# Substitutions in a minibinder against a PadR family protein

The target is a bacterial transcription regulator with a PadR N-terminal domain, and the sequence used may cover only part of the protein.

Target sequence: MNTKNYFLSGVTELLILAILSKKDAYVYEIVKIINNESQDAFSLSLNTIYASTYKLENERKISEYSKRVGKKRTRVYYHIEEAGLEYLYDLMNNYRIITSKVNDILDLFTDDELNMGGHSNNE

Its site combines a largely nonpolar helical surface (target Val27, Tyr28, Leu46, Tyr50 and Tyr54) with a strand bearing target Arg73, Thr74, Arg75 and Val76. Target Ser45 and Asn47 provide a polar edge, and target Glu57 and Glu64 an acidic patch.

Starting binder, a helical design of 66 residues: MKSDKEVQAILDRLAERSPEDYPFLRELINELSDEELREALEEYREEGRSEEDFLLIVHDMVRQKR

Modelled complex:
Amino acid sequence: MNTKNYFLSGVTELLILAILSKKDAYVYEIVKIINNESQDAFSLSLNTIYASTYKLENERKISEYSKRVGKKRTRVYYHIEEAGLEYLYDLMNNYRIITSKVNDILDLFTDDELNMGGHSNNE
Amino acid sequence: MKSDKEVQAILDRLAERSPEDYPFLRELINELSDEELREALEEYREEGRSEEDFLLIVHDMVRQKR
């Protein structure tokens, strides 16, 4: 069991929607942004992003469209919809709150000698 | 030049630089006909700068079929 994959399943949609809130993007572009910014923490595959975009599109949080990018080929881009923006803000707010409170709880019940941050003098 | 040789060279470079993308590109290539693969290589020769560009060309062609 990979513990990184356990936590990653909860943030993939958040990351996709955050990227799309700033620009329309295609799947590989989303993968590269996430992997470049998080290379030591995790690595997302194209298949993982496909599964998430499929779900978000079915829920009408994003939409897809095609642009001509070559002689005979088109590229599928994604655009965040209003429902997607609302969901993003809800996810961001809850992620911030929950991670903060989880850390507070862990600080109460874990051994301070394992604390890497040097914050043994917590207020 | 033979499409198999050029495709294999692209796959080898991708496996070295982006090993997580290699299996995905192989699956996408399998969805293309020989003619479609030749077209992908032709476009890659004209505008591709990296193995990722070939992946994008192939991916676009596969998505267009669906």

All structures and outcomes are computed rather than measured, with each effect judged by comparing how predicted interfaces score. Each mutant is made from the best design so far, called the current lead, and compared with it. Residues belong to the binder unless marked as the target's.

## p.Glu27Phe, p.Asp60Asn and p.Met61Arg

Asp60, in helix 4, lies along target Arg73, Thr74 and Arg75, forming salt bridges with both arginines. Glu27 only grazes target Asn47, and Met61 has no steady partner. The mutant scores far below the starting design, and no reliable complex is predicted. Lost charge pairing is a plausible cause, though the three substitutions cannot be separated.

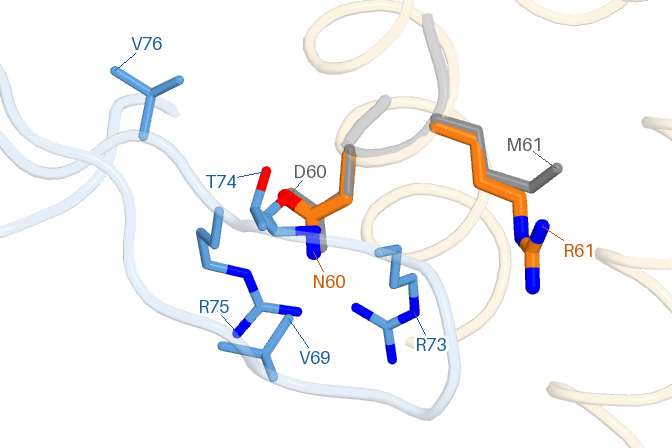
p.Asp60Asn and p.Met61Arg overlaid on the earlier pose near target Arg73 and Arg75, with old side chains gray, new ones orange and target residues blue. Throughout, dashed lines are the polar contacts of just the one model drawn; the text counts only contacts that most of the models share.

## p.Met61His and p.Gln64Ile

In helix 4, Met61 makes no lasting contact, while Gln64 hydrogen-bonds to the backbone of target Lys72 and Thr74. The pair ranks higher and becomes the current lead. His61 stays free of the target, and Ile64 rests against target Thr74. The binder shifts, gaining hydrogen bonds from Glu20 to target Ser45 and from Asp21 to the backbone of target Asn47, but losing the one from His59 to target Tyr50. The new seating may explain the gain, which cannot be assigned to either substitution alone.

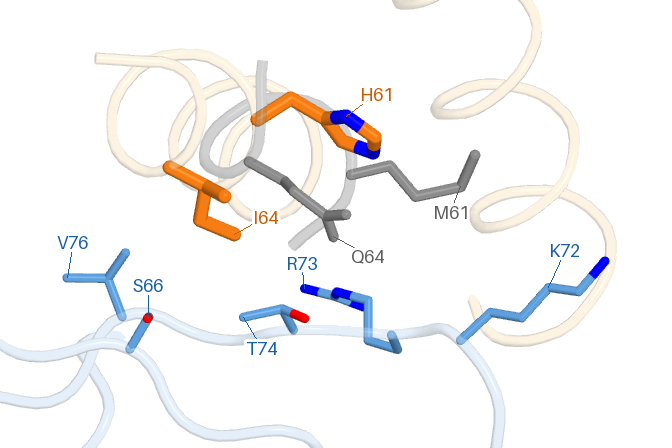
p.Gln64Ile and p.Met61His with target Lys72, Arg73 and Thr74.

## p.Asp21Gly, p.Leu55Ala and p.Ile57Phe

Asp21, in helix 2, hydrogen-bonds to the backbone of target Leu46 and Asn47. In helix 4, Leu55 touches target Leu46 and Tyr50, and Ile57 meets target Arg73. This combination is predicted to be severely damaging and yields no dependable binding arrangement. Two interface side chains are cut back while a third grows, and any of these changes could be responsible.

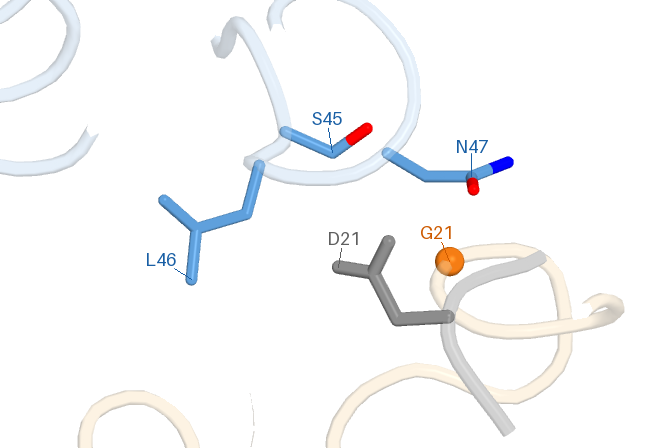
p.Asp21Gly with target Ser45, Leu46 and Asn47.

## p.Phe24Ala

Phe24, in helix 2, sets its ring against target Asn47 and Tyr50. Alanine ranks far lower. It still reaches target Asn47 but loses target Tyr50, and His59 parts from target Tyr54. The ring probably fills space beside the target's tyrosines that a methyl group leaves empty.

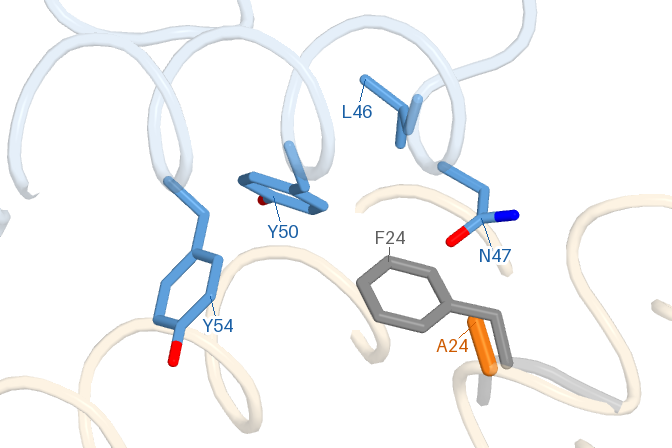
p.Phe24Ala with target Asn47, Tyr50 and Tyr54.

## p.Asp21Val

Asp21 sits against target Ser45 and Leu46 while bonding to the backbone of target Leu46 and Asn47. With valine, the design scores far below the current lead and cannot be placed reliably on the target. A carboxylate can accept hydrogen bonds from backbone amides and valine cannot, which likely accounts for the drop.

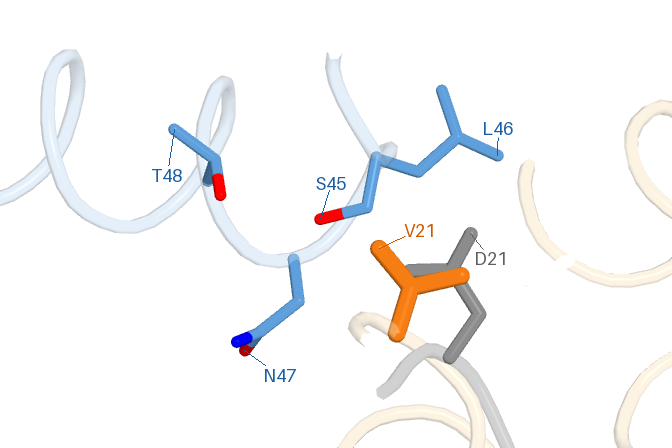
p.Asp21Val overlaid on the earlier pose beside target Ser45, Leu46 and Asn47.

## p.His59Leu

His59, in helix 4, contacts target Tyr50 and Tyr54 and hydrogen-bonds to the latter. The substitution is predicted to be damaging. Leu59 touches target Val27 and Tyr50, while Glu20 and Asp21 lose hydrogen bonds at the polar edge. Nonpolar packing apparently does not make up for histidine's link to target Tyr54.

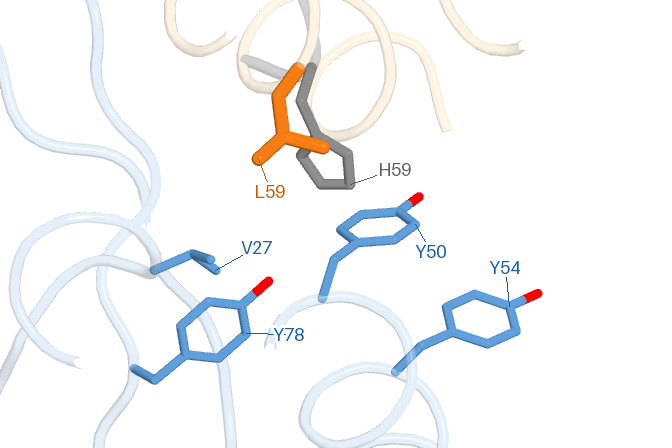
p.His59Leu with target Val27, Tyr50 and Tyr54.

## p.Arg63His

Arg63, in helix 4, forms salt bridges with target Glu57 and Glu64 and leans on target Val76. The mutant ranks much lower. The binder moves, and His63 settles among target Val27, Tyr50, Val76 and Tyr78. Histidine is shorter and mostly neutral, and its new packing seems a poor exchange for the salt bridges.

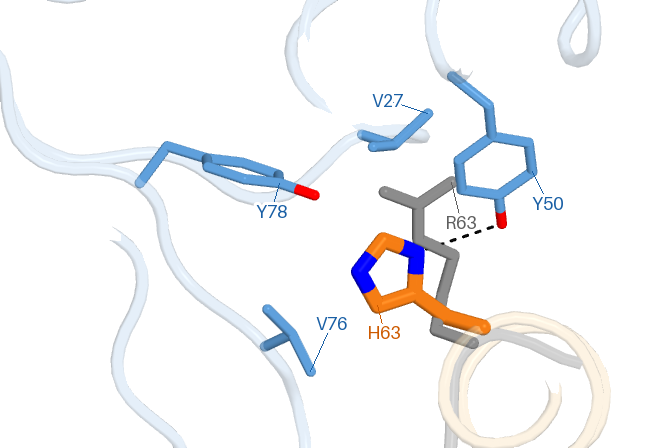
p.Arg63His, with the old binder overlaid on the new pose, near target Val27, Tyr50, Val76 and Tyr78.

## p.Leu56Ile

Leu56, in helix 4, lies against target Val27, Tyr28, Leu46 and Tyr50. Isoleucine scores above the current lead and is carried forward. Ile56 trades target Tyr50 for target Tyr26 and keeps the other partners. Asp53 now meets target Tyr28, and Asp60 moves its packing from target Tyr26 to target Val76. Since both isomers are hydrophobic, the benefit probably comes from shape.

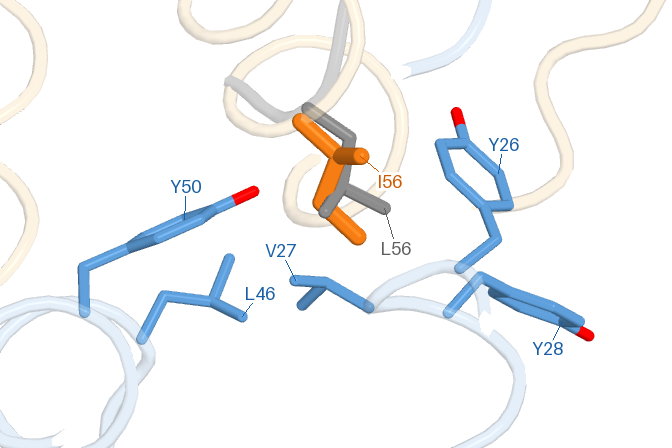
p.Leu56Ile with target Tyr26, Val27, Tyr28, Leu46 and Tyr50.

## p.Glu16Ala

Glu16, in helix 1, has no steady contact with the target. Its replacement is predicted to be tolerated, and the current lead stays. Ala16 is equally uninvolved, which fits the unchanged ranking.

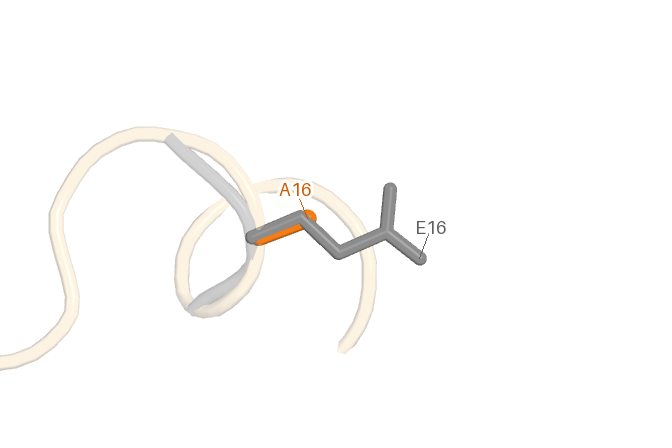
p.Glu16Ala, with no target residue close enough to draw.

## p.Tyr22Glu and p.Asn30Ala

Tyr22 and Asn30 belong to helix 2, but neither engages the target. The mutant scores about level with the current lead and is not adopted. The new side chains also lack partners, suggesting some freedom at these positions.

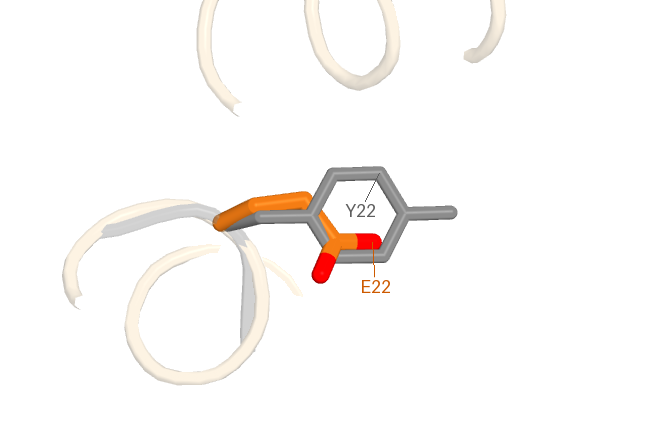
p.Tyr22Glu, with no target residue within drawing range.

## p.Phe24Asn, p.Glu43Lys and p.Glu47Ile

Phe24 covers target Leu46, Asn47 and Tyr50. In helix 3, Glu43 pairs with target Arg73, and Glu47 with target Arg73 and Arg75. Together the substitutions rank far lower, with no credible complex. Losing the ring may be enough, as it is with alanine, and removing two acids while adding a lysine near the arginines could compound the harm.

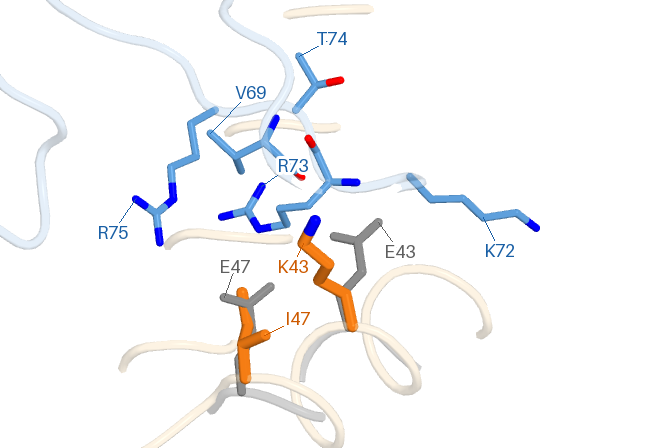
p.Glu47Ile and p.Glu43Lys overlaid on the earlier pose near target Lys72, Arg73 and Arg75.

## p.Asp21Ala, p.Glu47Asp and p.His59Val

Asp21 holds the backbone of target Leu46 and Asn47, Glu47 bridges target Arg73 and Arg75, and His59 meets target Tyr50 and Tyr54. The mutant scores far below the current lead, and its position on the target is uncertain. Earlier results make the changes at 21 and 59 likely contributors, while the effect of shortening Glu47 remains unknown.

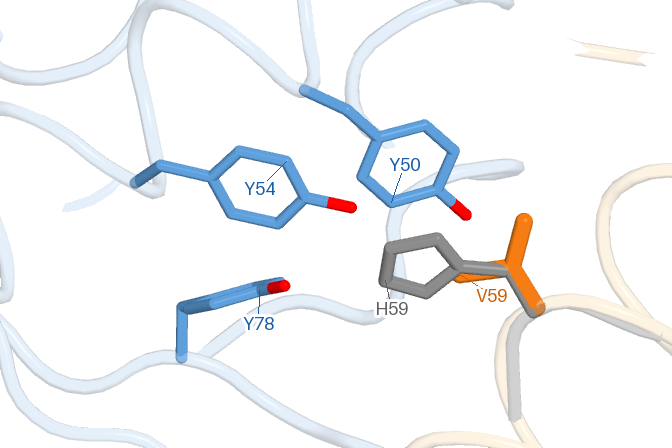
p.His59Val overlaid on the earlier pose beside target Tyr50, Tyr54 and Tyr78.

## p.Glu39Ala

Glu39, in helix 3, pairs with target Lys72 in the starting design but has no steady partner in the current lead. Alanine leaves the ranking about the same and is not retained. It makes no contact either, so the early salt bridge appears dispensable by this stage.

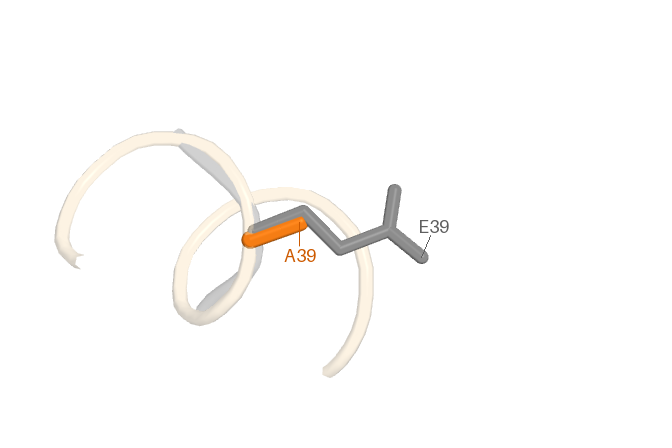
p.Glu39Ala, with no target residue near enough to show.

## p.Ile64Phe

Ile64, near the end of helix 4, rests on target Thr74. Phenylalanine ranks lower. Its ring keeps that contact and adds target Ser66, so the contacts alone do not explain the decline.

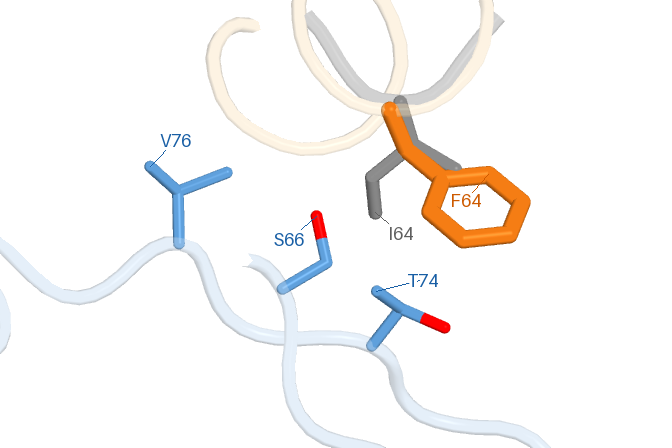
p.Ile64Phe with target Ser66, Thr74 and Val76.

## p.Glu31Gln, p.Arg49Glu and p.Glu51Pro

Arg49, in the loop before helix 4, touches target Tyr28 and lies close to the like charge of target Arg75. Glu31 in helix 2 and Glu51 in helix 4 have no steady partners. The set is predicted to be advantageous and becomes the current lead. None of the new residues holds a target contact. Asp60 regains its packing with target Tyr26, and Asp53 leaves target Tyr28. Relief of charge repulsion is plausible, and proline may suit the start of a helix, but neither effect is isolated.

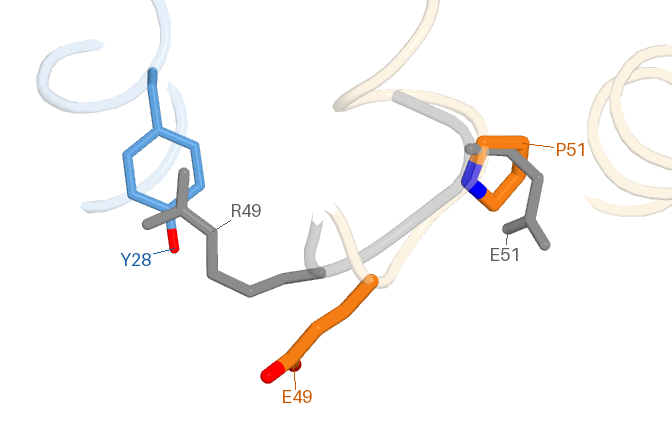
p.Arg49Glu and p.Glu51Pro with target Tyr28.

## p.Pro23Ala, p.Phe24Tyr and p.His61Met

Of these three residues only Phe24 engages the target, at target Leu46, Asn47 and Tyr50. The mutant falls far below the current lead. Tyr24 keeps the latter two partners but loses target Leu46, while Ala23 and Met61 find none. The added hydroxyl may fit poorly, although indirect effects from the other substitutions cannot be excluded.

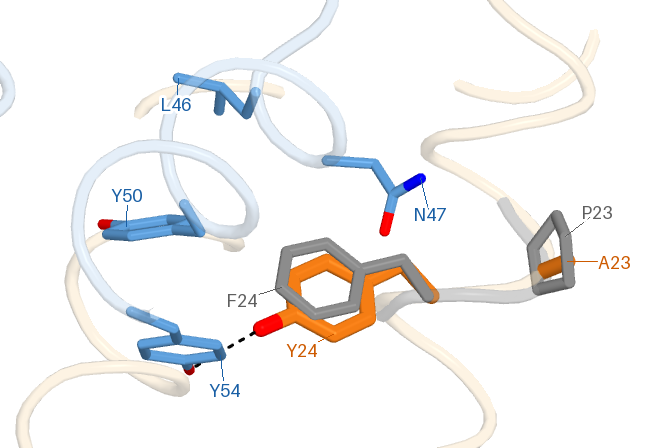
p.Phe24Tyr and p.Pro23Ala with target Leu46, Asn47 and Tyr50.

## p.Ser18Gln and p.Arg63His

Ser18, in a loop, just brushes target Ser45, and Arg63 pairs with target Glu57 and Glu64. Changing both is predicted to be strongly damaging. Gln18 hydrogen-bonds to target Ser43 and lies against target Ser45, while His63 hydrogen-bonds to target Glu64. Both His63 mutants lack the arginine's salt bridges, which points to that loss as the likely cause.

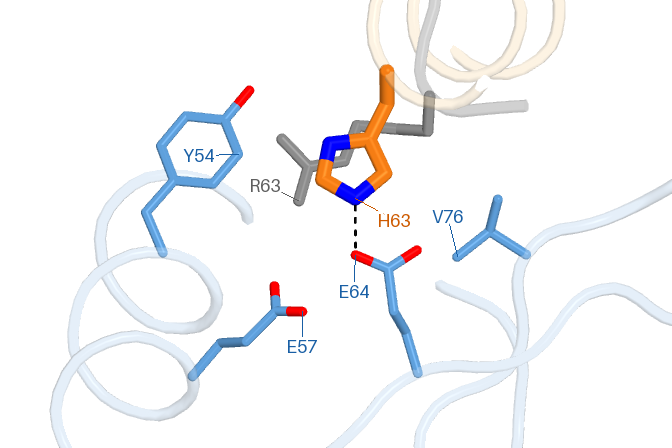
p.Arg63His with target Tyr54, Glu57, Glu64 and Val76.

## p.Glu52Val and p.His59Ile

In helix 4, Glu52 touches target Leu46, and His59 contacts target Tyr50 and hydrogen-bonds to target Tyr54. This mutant ranks far lower. Val52 meets target Tyr28 instead, Ile59 retains only target Tyr50, and Glu20 loses target Ser45. The missing link to target Tyr54 echoes p.His59Leu, though Val52 may share responsibility.

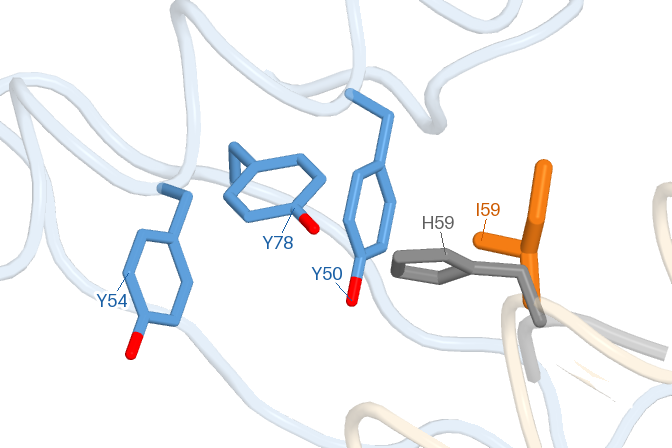
p.His59Ile with target Tyr50, Tyr54 and Tyr78.

## The resulting design and what the predictions favor

The best design carries p.Glu31Gln, p.Arg49Glu, p.Glu51Pro, p.Leu56Ile, p.Met61His and p.Gln64Ile. It scores far above the start, and its interface is predicted with confidence.

Final sequence: MKSDKEVQAILDRLAERSPEDYPFLRELINQLSDEELREALEEYREEGESPEDFLIIVHDHVRIKR

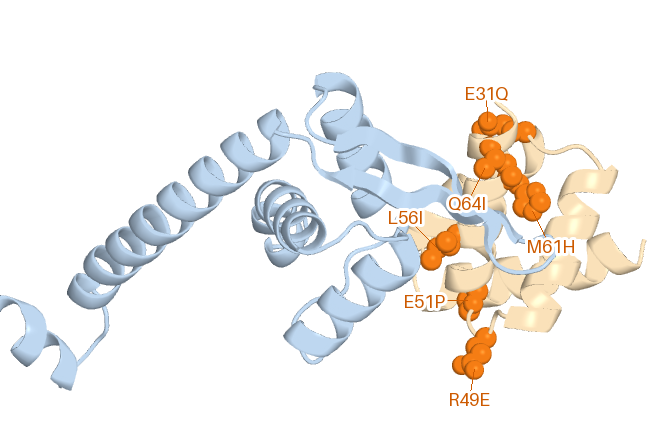
The whole final complex, with the target pale blue, the binder pale orange and side chains that differ from the start as orange spheres.

The predictions favor an interface built mainly on helix 4 and supported by helix 2. Phe24, Leu55 and Ile56 cover the nonpolar surface around target Leu46, with isoleucine preferred to leucine at 56. Ile64 suits target Thr74 better than phenylalanine does.

Single substitutions support three polar anchors: aspartate at 21 for the backbone of target Leu46 and Asn47, histidine at 59 for target Tyr54, and a long, positive arginine at 63 for target Glu57 and Glu64. Acids at 43, 47 and 60 complement target Arg73 and Arg75, although they are changed only in combinations. Positions 16, 22, 30 and 39 tolerate the replacements tried.

The modelled results argue against shrinking Phe24, putting aliphatic side chains at 21 or 59, or giving up the salt bridges at 63, even for extra packing. More tentatively, they discourage tyrosine at 24 and positive charge near the target's arginines.